# Edits to a minibinder modelled against a Dietzia glutaredoxin domain

## The starting design

The starting design was a helical minibinder of 86 residues that laid its second helix against a glutaredoxin domain-containing protein from Dietzia. All structures and binding outcomes described here were computed from modelled interfaces, and none was measured.

Target sequence: MRIIMATTATCSVCPHVMKQLDKRGITYEAIDVTVDEAMRDLMVNQLGRLQAPAFVLLDGDDIATATVLDHCGSYDKSRLLDWQSQLAQTAA

Starting binder sequence: SSAIYKLLKKAHDKFKKLVKEGKKKEAKDAGDIAALEFAGASDYFKKKAKGKDDDDDKDVEKVILEMMKEFLKEYEKVLKEMKKAS

On that helix, Lys28 hydrogen-bonded to target Asn45, Asp29 formed a salt bridge with target Arg40, and Asp32 rested on target Val44. Ile33 lay against target Thr34 and Arg40, and Leu36 sat among target Thr8, Val33, Arg40 and Leu50. Further along, Glu37 made a backbone hydrogen bond with target Thr10 and touched target Thr34, while Ala39 met target Gln51.

Each trial edited the binder and was compared with the current lead, the best design up to that point.

## Trial 1: D29P+L36F

Proline replaced Asp29, the partner of target Arg40, and phenylalanine replaced Leu36, which touched target Thr8, Val33, Arg40 and Leu50. Predicted binding was reduced. The ring exchanged Arg40 for target Met43, Val44, Arg49 and Gln51, and binder Asp32 gained contact with Arg40, but Pro29 only grazed it. The lost salt bridge and a proline within the helix probably outweighed any gain in packing.

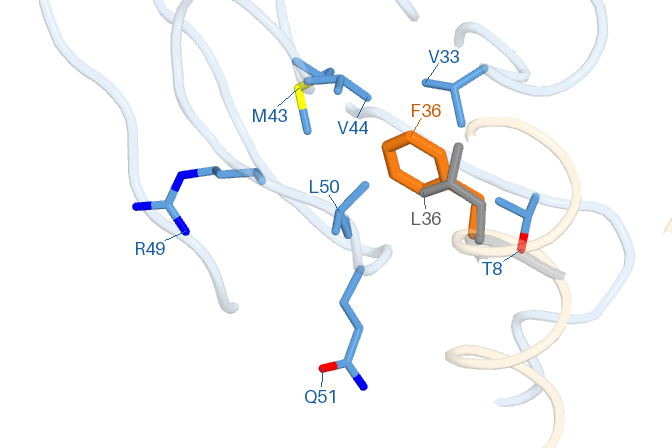
L36F near target Val33, Met43, Val44 and Leu50, with the old side chain gray, the new one orange and target residues blue. Each close-up shows one of several predicted models, with close polar atoms joined by dashes; the discussion ignores those that don't recur across predictions.

## Trial 2: K24L+L36F+E37D

L36F was combined with edits to Lys24, which had no stable target contact, and Glu37, which touched target Thr10 and Thr34. Predicted binding was essentially unchanged. Phe36 again spread widely and Leu24 stayed clear of the target. Asp37 kept the backbone hydrogen bond to Thr10 but lost Thr34, so gains and losses may have cancelled.

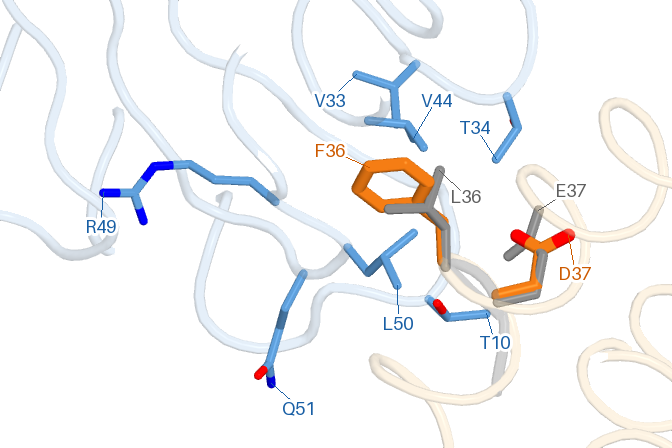
L36F and E37D with target Thr10, Val33, Thr34 and Leu50.

## Trial 3: D29H+D32A

Two helix 2 acids were replaced: Asp29, paired with target Arg40, and Asp32, resting on target Val44. The variant was a far poorer predicted binder and could not be placed with confidence. Removing both negative charges near the arginine is a plausible cause.

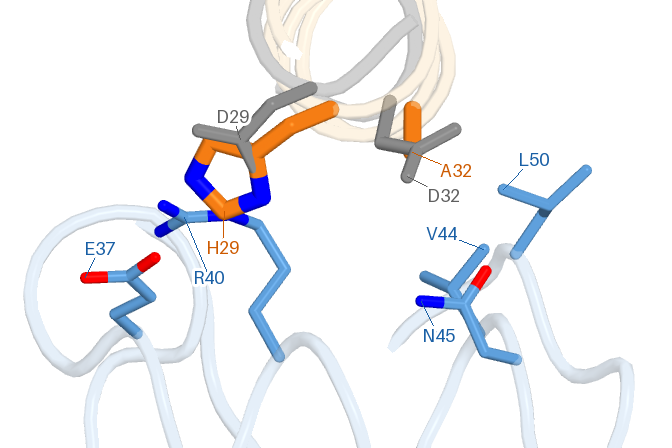
D29H and D32A superimposed on the earlier pose, near target Arg40, Val44 and Asn45.

## Trial 4: D32I+G40L

Isoleucine replaced Asp32, next to target Val44, and leucine replaced binder Gly40, which grazed target Thr10. The pair was predicted to diminish binding greatly, leaving no reliable pose. Glycine may have allowed a close approach to the Thr10 loop, although the lost acid could equally have mattered.

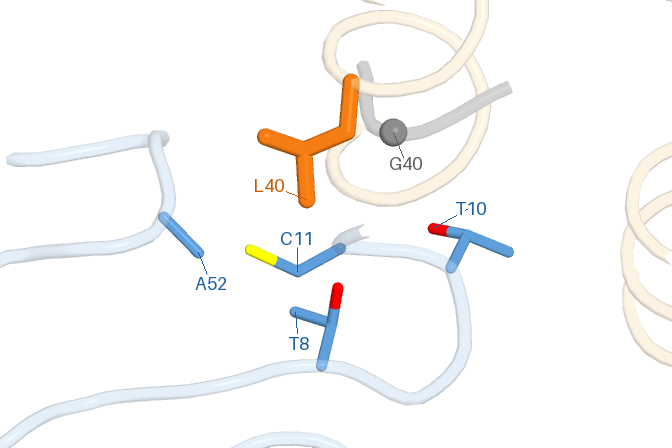
G40L beside target Thr8, Thr10, Cys11 and Ala52.

## Trial 5: D32P+I33L+A41V

These edits altered Asp32, on target Val44; Ile33, on target Thr34 and Arg40; and Ala41, just touching target Thr10. Predicted binding was sharply reduced, and the binder's position became uncertain. Proline may have distorted the contact helix, but its effect could not be separated from the others.

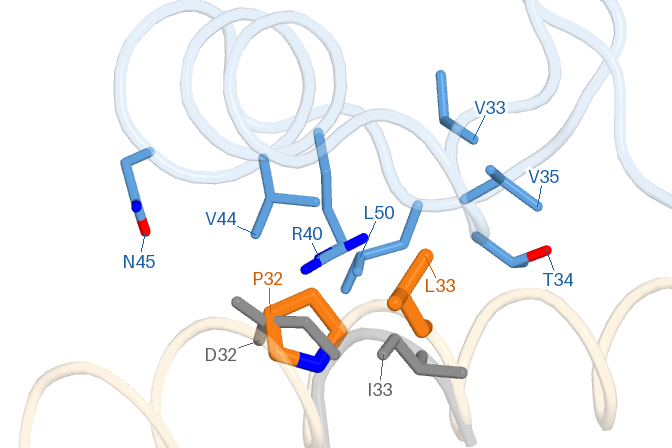
D32P and I33L laid onto the earlier pose, near target Thr34, Arg40 and Val44.

## Trial 6: K28F+I33V+Y44L

Lys28 had hydrogen-bonded to target Asn45, Ile33 had leaned on target Thr34 and Arg40, and Tyr44 had brushed target Ser12. Replacing them together was predicted to be very harmful, and no dependable pose emerged. Phenylalanine cannot make lysine's side-chain hydrogen bond and valine has less reach than isoleucine, so several contacts may have weakened at once.

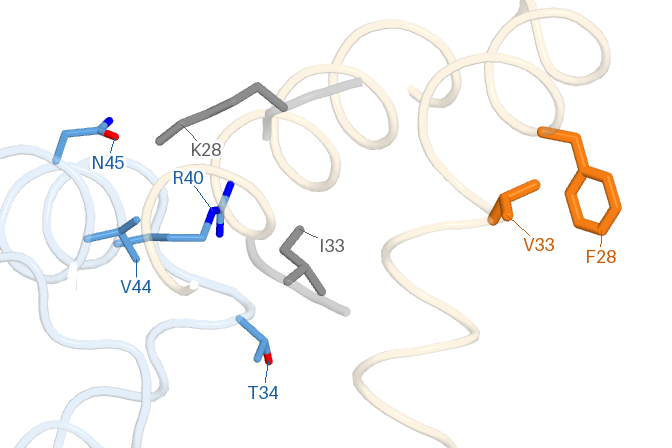
K28F and I33V overlaid on the earlier pose, with target Thr34, Arg40 and Asn45.

## Trial 7: A35Q+L36F+Y44F

Here L36F accompanied edits to Ala35 and Tyr44, which lightly touched target Leu50 and Ser12, respectively. The combination was predicted to be harmless but brought no clear gain. Gln35 packed against Leu50, Phe44 settled on Ser12, and Phe36 made its broad contacts again. Why the extra packing did not help was unclear.

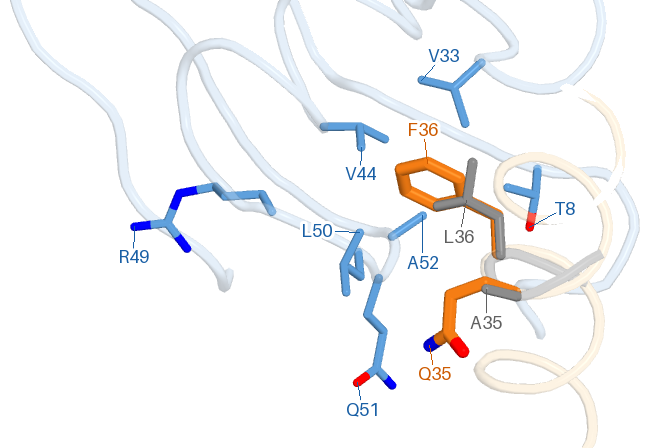
A35Q and L36F among target Val33, Val44, Leu50 and Gln51.

## Trial 8: L7I+E37D

Leu7, in helix 1 and without a lasting target contact, became isoleucine, while Glu37, on target Thr10 and Thr34, became aspartate. Predicted binding was improved, and the variant became the current lead. Both new side chains packed against Thr10, and Asp37 retained the backbone hydrogen bond. A snugger fit around this loop threonine is the likely explanation, though neither edit was tested alone.

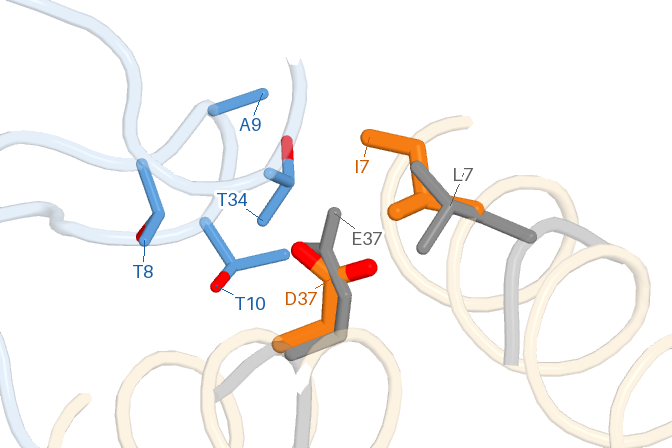
L7I and E37D beside target Thr8, Ala9, Thr10 and Thr34.

## Trial 9: L8A+L36F+E70D

In the current lead, Leu36 touched target Val33, Arg40 and Leu50, whereas Leu8 in helix 1 and Glu70 in helix 3 had no steady contacts. Editing all three gave a better predicted binder, which was carried forward.

Phe36 reached target Thr8, Val33, Met43, Val44, Arg49, Leu50 and Gln51, while Ala8 and Asp70 remained off the interface. Binder Ile4, Asp32 and Ala35 gained packing on target Thr10, Arg40 and Leu50, respectively. A large ring plausibly suits this partly hydrophobic patch, but L36F had appeared before without a net gain, so the benefit may have depended on the surrounding edits.

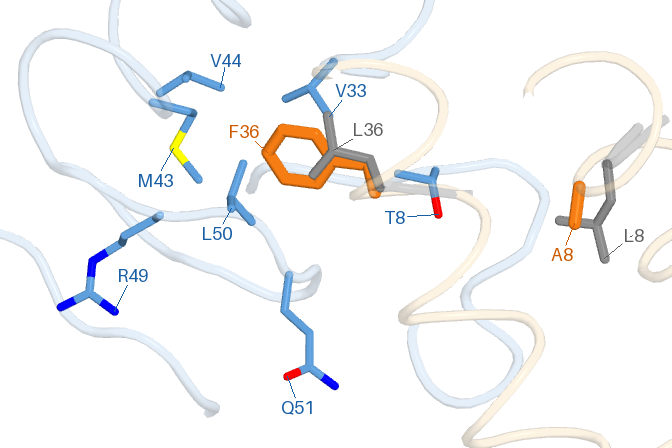
L8A and L36F, shown with target Val33, Met43, Val44 and Leu50.

## Trial 10: D54S+E61L

Neither Asp54, in a binder loop, nor Glu61, in helix 3, had a stable contact with the target. Their replacement was predicted to boost binding, and both edits entered the current lead. Ser54 and Leu61 also stayed off the interface, so contacts did not explain the gain. Removing acids from a very acidic stretch might have steadied the binder's fold.

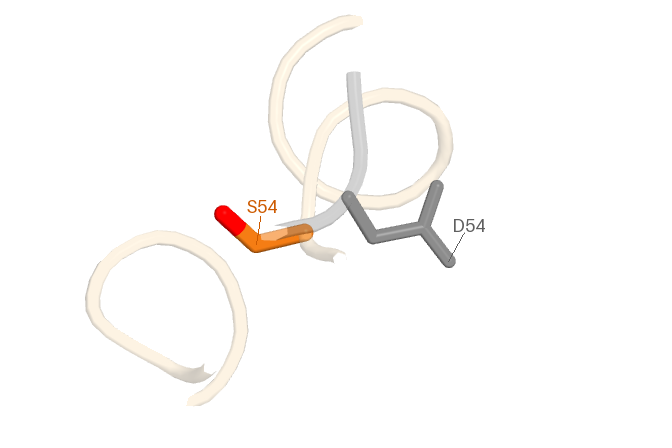
D54S, with no target residue near enough to be drawn.

## Trial 11: F36L+K47E+Y75R

Phe36, spanning the patch around target Val33 and Leu50, reverted to leucine. Lys47, which lacked a steady contact, became glutamate, and Tyr75 in helix 3, which grazed target Leu50, became arginine. Predicted binding was greatly reduced, with no trustworthy pose. Reduced packing at position 36 and a new charge near Leu50 could both have contributed.

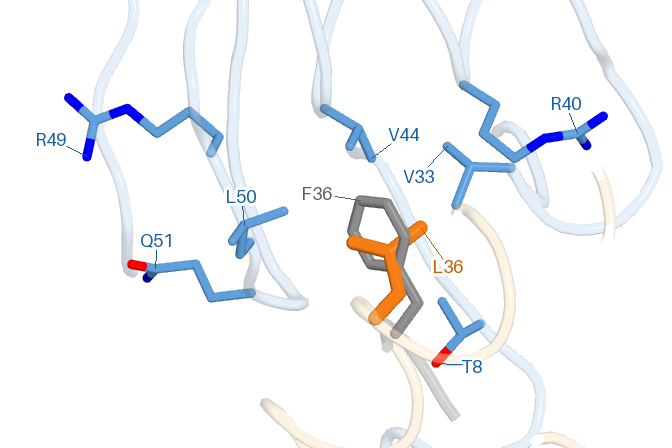
F36L among target Val33, Arg40, Val44 and Leu50.

## Trial 12: I4L+F36L+D43M

The same reversion was joined by edits to Ile4, on target Thr10, and Asp43, which in the current lead hydrogen-bonded to target Gln51. The result was a poorer predicted binder. Leu4 kept its contact, but Met43 merely packed on Gln51. Leu36 picked up target Thr34 and Arg40 while losing Met43, Val44, Arg49 and Gln51 of the target. Binder Asp32 and Ala35 also lost their packing on target Arg40 and Leu50. Thinner packing and the missing hydrogen bond probably shared the cost.

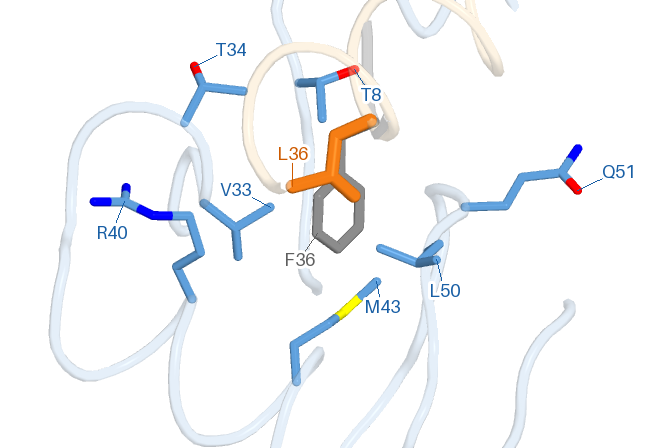
F36L with target Thr8, Val33, Thr34, Arg40 and Leu50.

## Trial 13: I33N+F36I

Ile33, against target Thr34 and Arg40, became asparagine, and Phe36, in the patch around target Leu50, became isoleucine. These edits were predicted to be very harmful. Asn33 hydrogen-bonded to target Arg40 and Asp32 to target Asn45, but Asn33 lost Thr34, and Ile36 missed target Met43, Arg49 and Gln51. Binder Asp37 lost its backbone bond to target Thr10, and Ala39 left Gln51. The new polar contacts apparently could not offset the looser fit further along the helix.

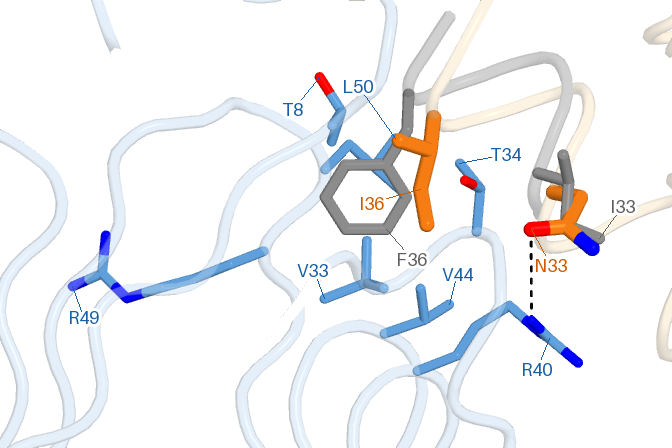
I33N and F36I near target Val33, Thr34, Arg40 and Leu50.

## Trial 14: F36I+D37L

F36I, in the same patch, was paired with replacement of Asp37, which packed on target Thr10 and made a backbone hydrogen bond with it. Predicted binding was reduced by a wide margin, and the complex could not be modelled confidently. Isoleucine may have underfilled the patch, while leucine may have fitted the polar loop poorly.

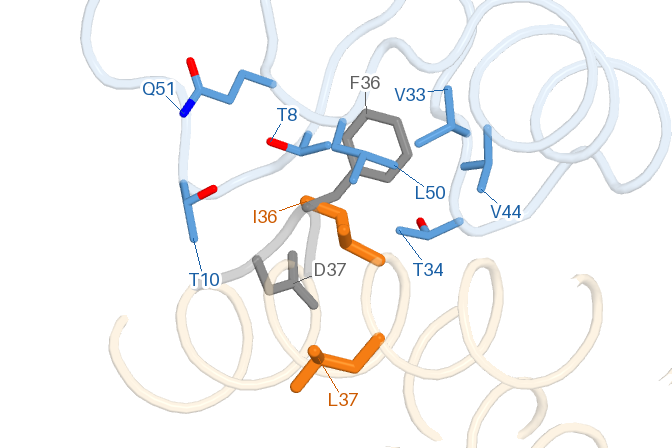
F36I and D37L with target Thr10, Val33, Val44 and Leu50.

## Trial 15: I33M+D37K

Longer side chains replaced Ile33, on target Thr34 and Arg40, and Asp37, on target Thr10. The variant was a much poorer predicted binder with no convincing pose. As both glutamate and aspartate had been tolerated at position 37, the site may prefer an acid, though the flexible methionine could also have been responsible.

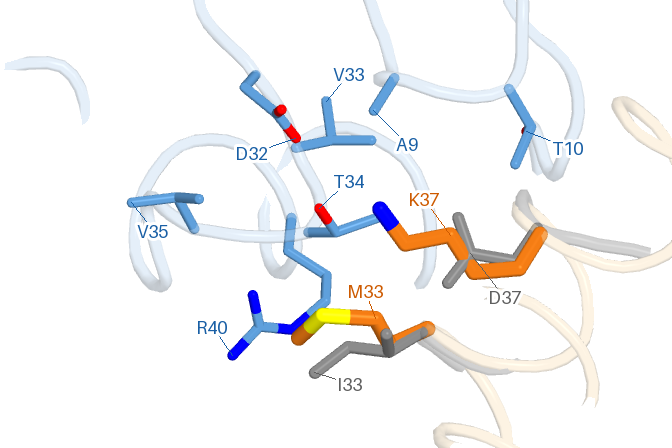
I33M and D37K placed on the earlier pose, beside target Thr10, Thr34 and Arg40.

## Trial 16: D29Y+F36H

Tyrosine replaced Asp29, the partner of target Arg40, and histidine replaced Phe36, next to target Val33 and Leu50. This was predicted to diminish binding severely, leaving the pose unresolved. Tyrosine cannot sustain the salt bridge, and histidine's smaller, polar ring probably suits those hydrophobic neighbours less well.

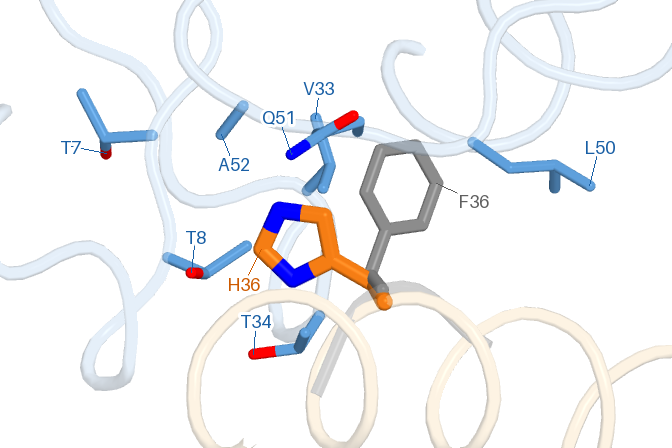
F36H superimposed on the earlier pose, near target Thr8, Val33, Leu50 and Gln51.

## Trial 17: A41R+Y75R

Arginines replaced Ala41 and Tyr75, which lightly touched target Thr10 and Leu50, respectively. Predicted binding was strongly reduced, and no reliable placement was found. Arg41 may have crowded the Thr10 loop, or losing Tyr75 may have disturbed the binder's own packing.

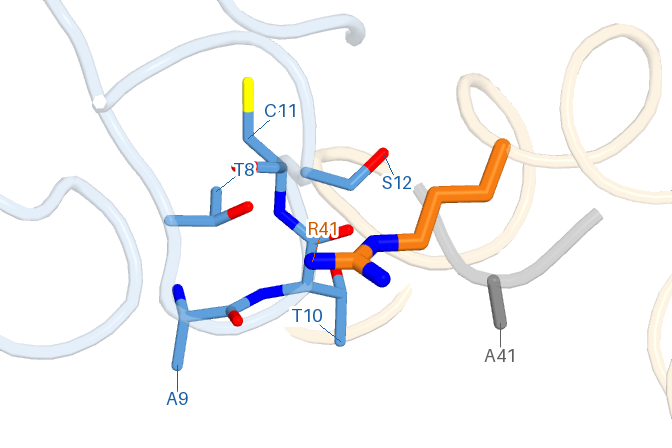
A41R laid onto the earlier pose, beside target Ala9, Thr10, Cys11 and Ser12.

## The resulting design

The best design came from trial 10 and carried L7I+L8A+L36F+E37D+D54S+E61L+E70D. It was a far better predicted binder than the start, and its interface was modelled with confidence.

Final binder sequence: SSAIYKIAKKAHDKFKKLVKEGKKKEAKDAGDIAAFDFAGASDYFKKKAKGKDSDDDKDVLKVILEMMKDFLKEYEKVLKEMKKAS

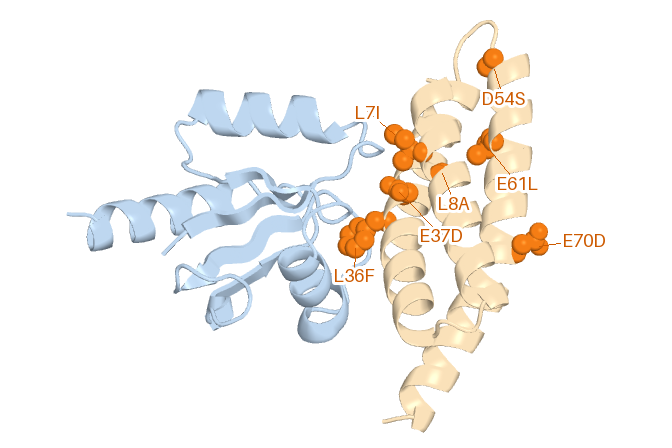
The whole final complex, with the target pale blue, the binder pale orange and side chains that differ from the start as orange spheres.

## What the target wants from a binder

Because edits always came in groups, preferences at single positions remain inferences. The predictions favored a helix centred on a large hydrophobic ring, Phe36, covering target Val33, Met43, Val44 and Leu50. Toward the target's helix, they favored acids at binder positions 29 and 32 near Arg40, isoleucine at 33 against Thr34 and Arg40, and a hydrogen-bonding lysine at 28 for Asn45. Target Thr10 was best served by binder Ile4, Ile7 and Asp37, and target Gln51 by Ala39 and the hydrogen-bonding Asp43. Binder Ala35 and Tyr44 added packing on target Leu50 and Ser12, and tolerated glutamine and phenylalanine in the one combination tried.

The predictions argued against proline in the contact helix, loss of the acids at binder positions 29, 32, 37 and 43, and smaller or polar replacements for Phe36. They also disfavored arginine at 75 and added bulk at 40 or 41, where the binder passed close to the target's Thr10 loop.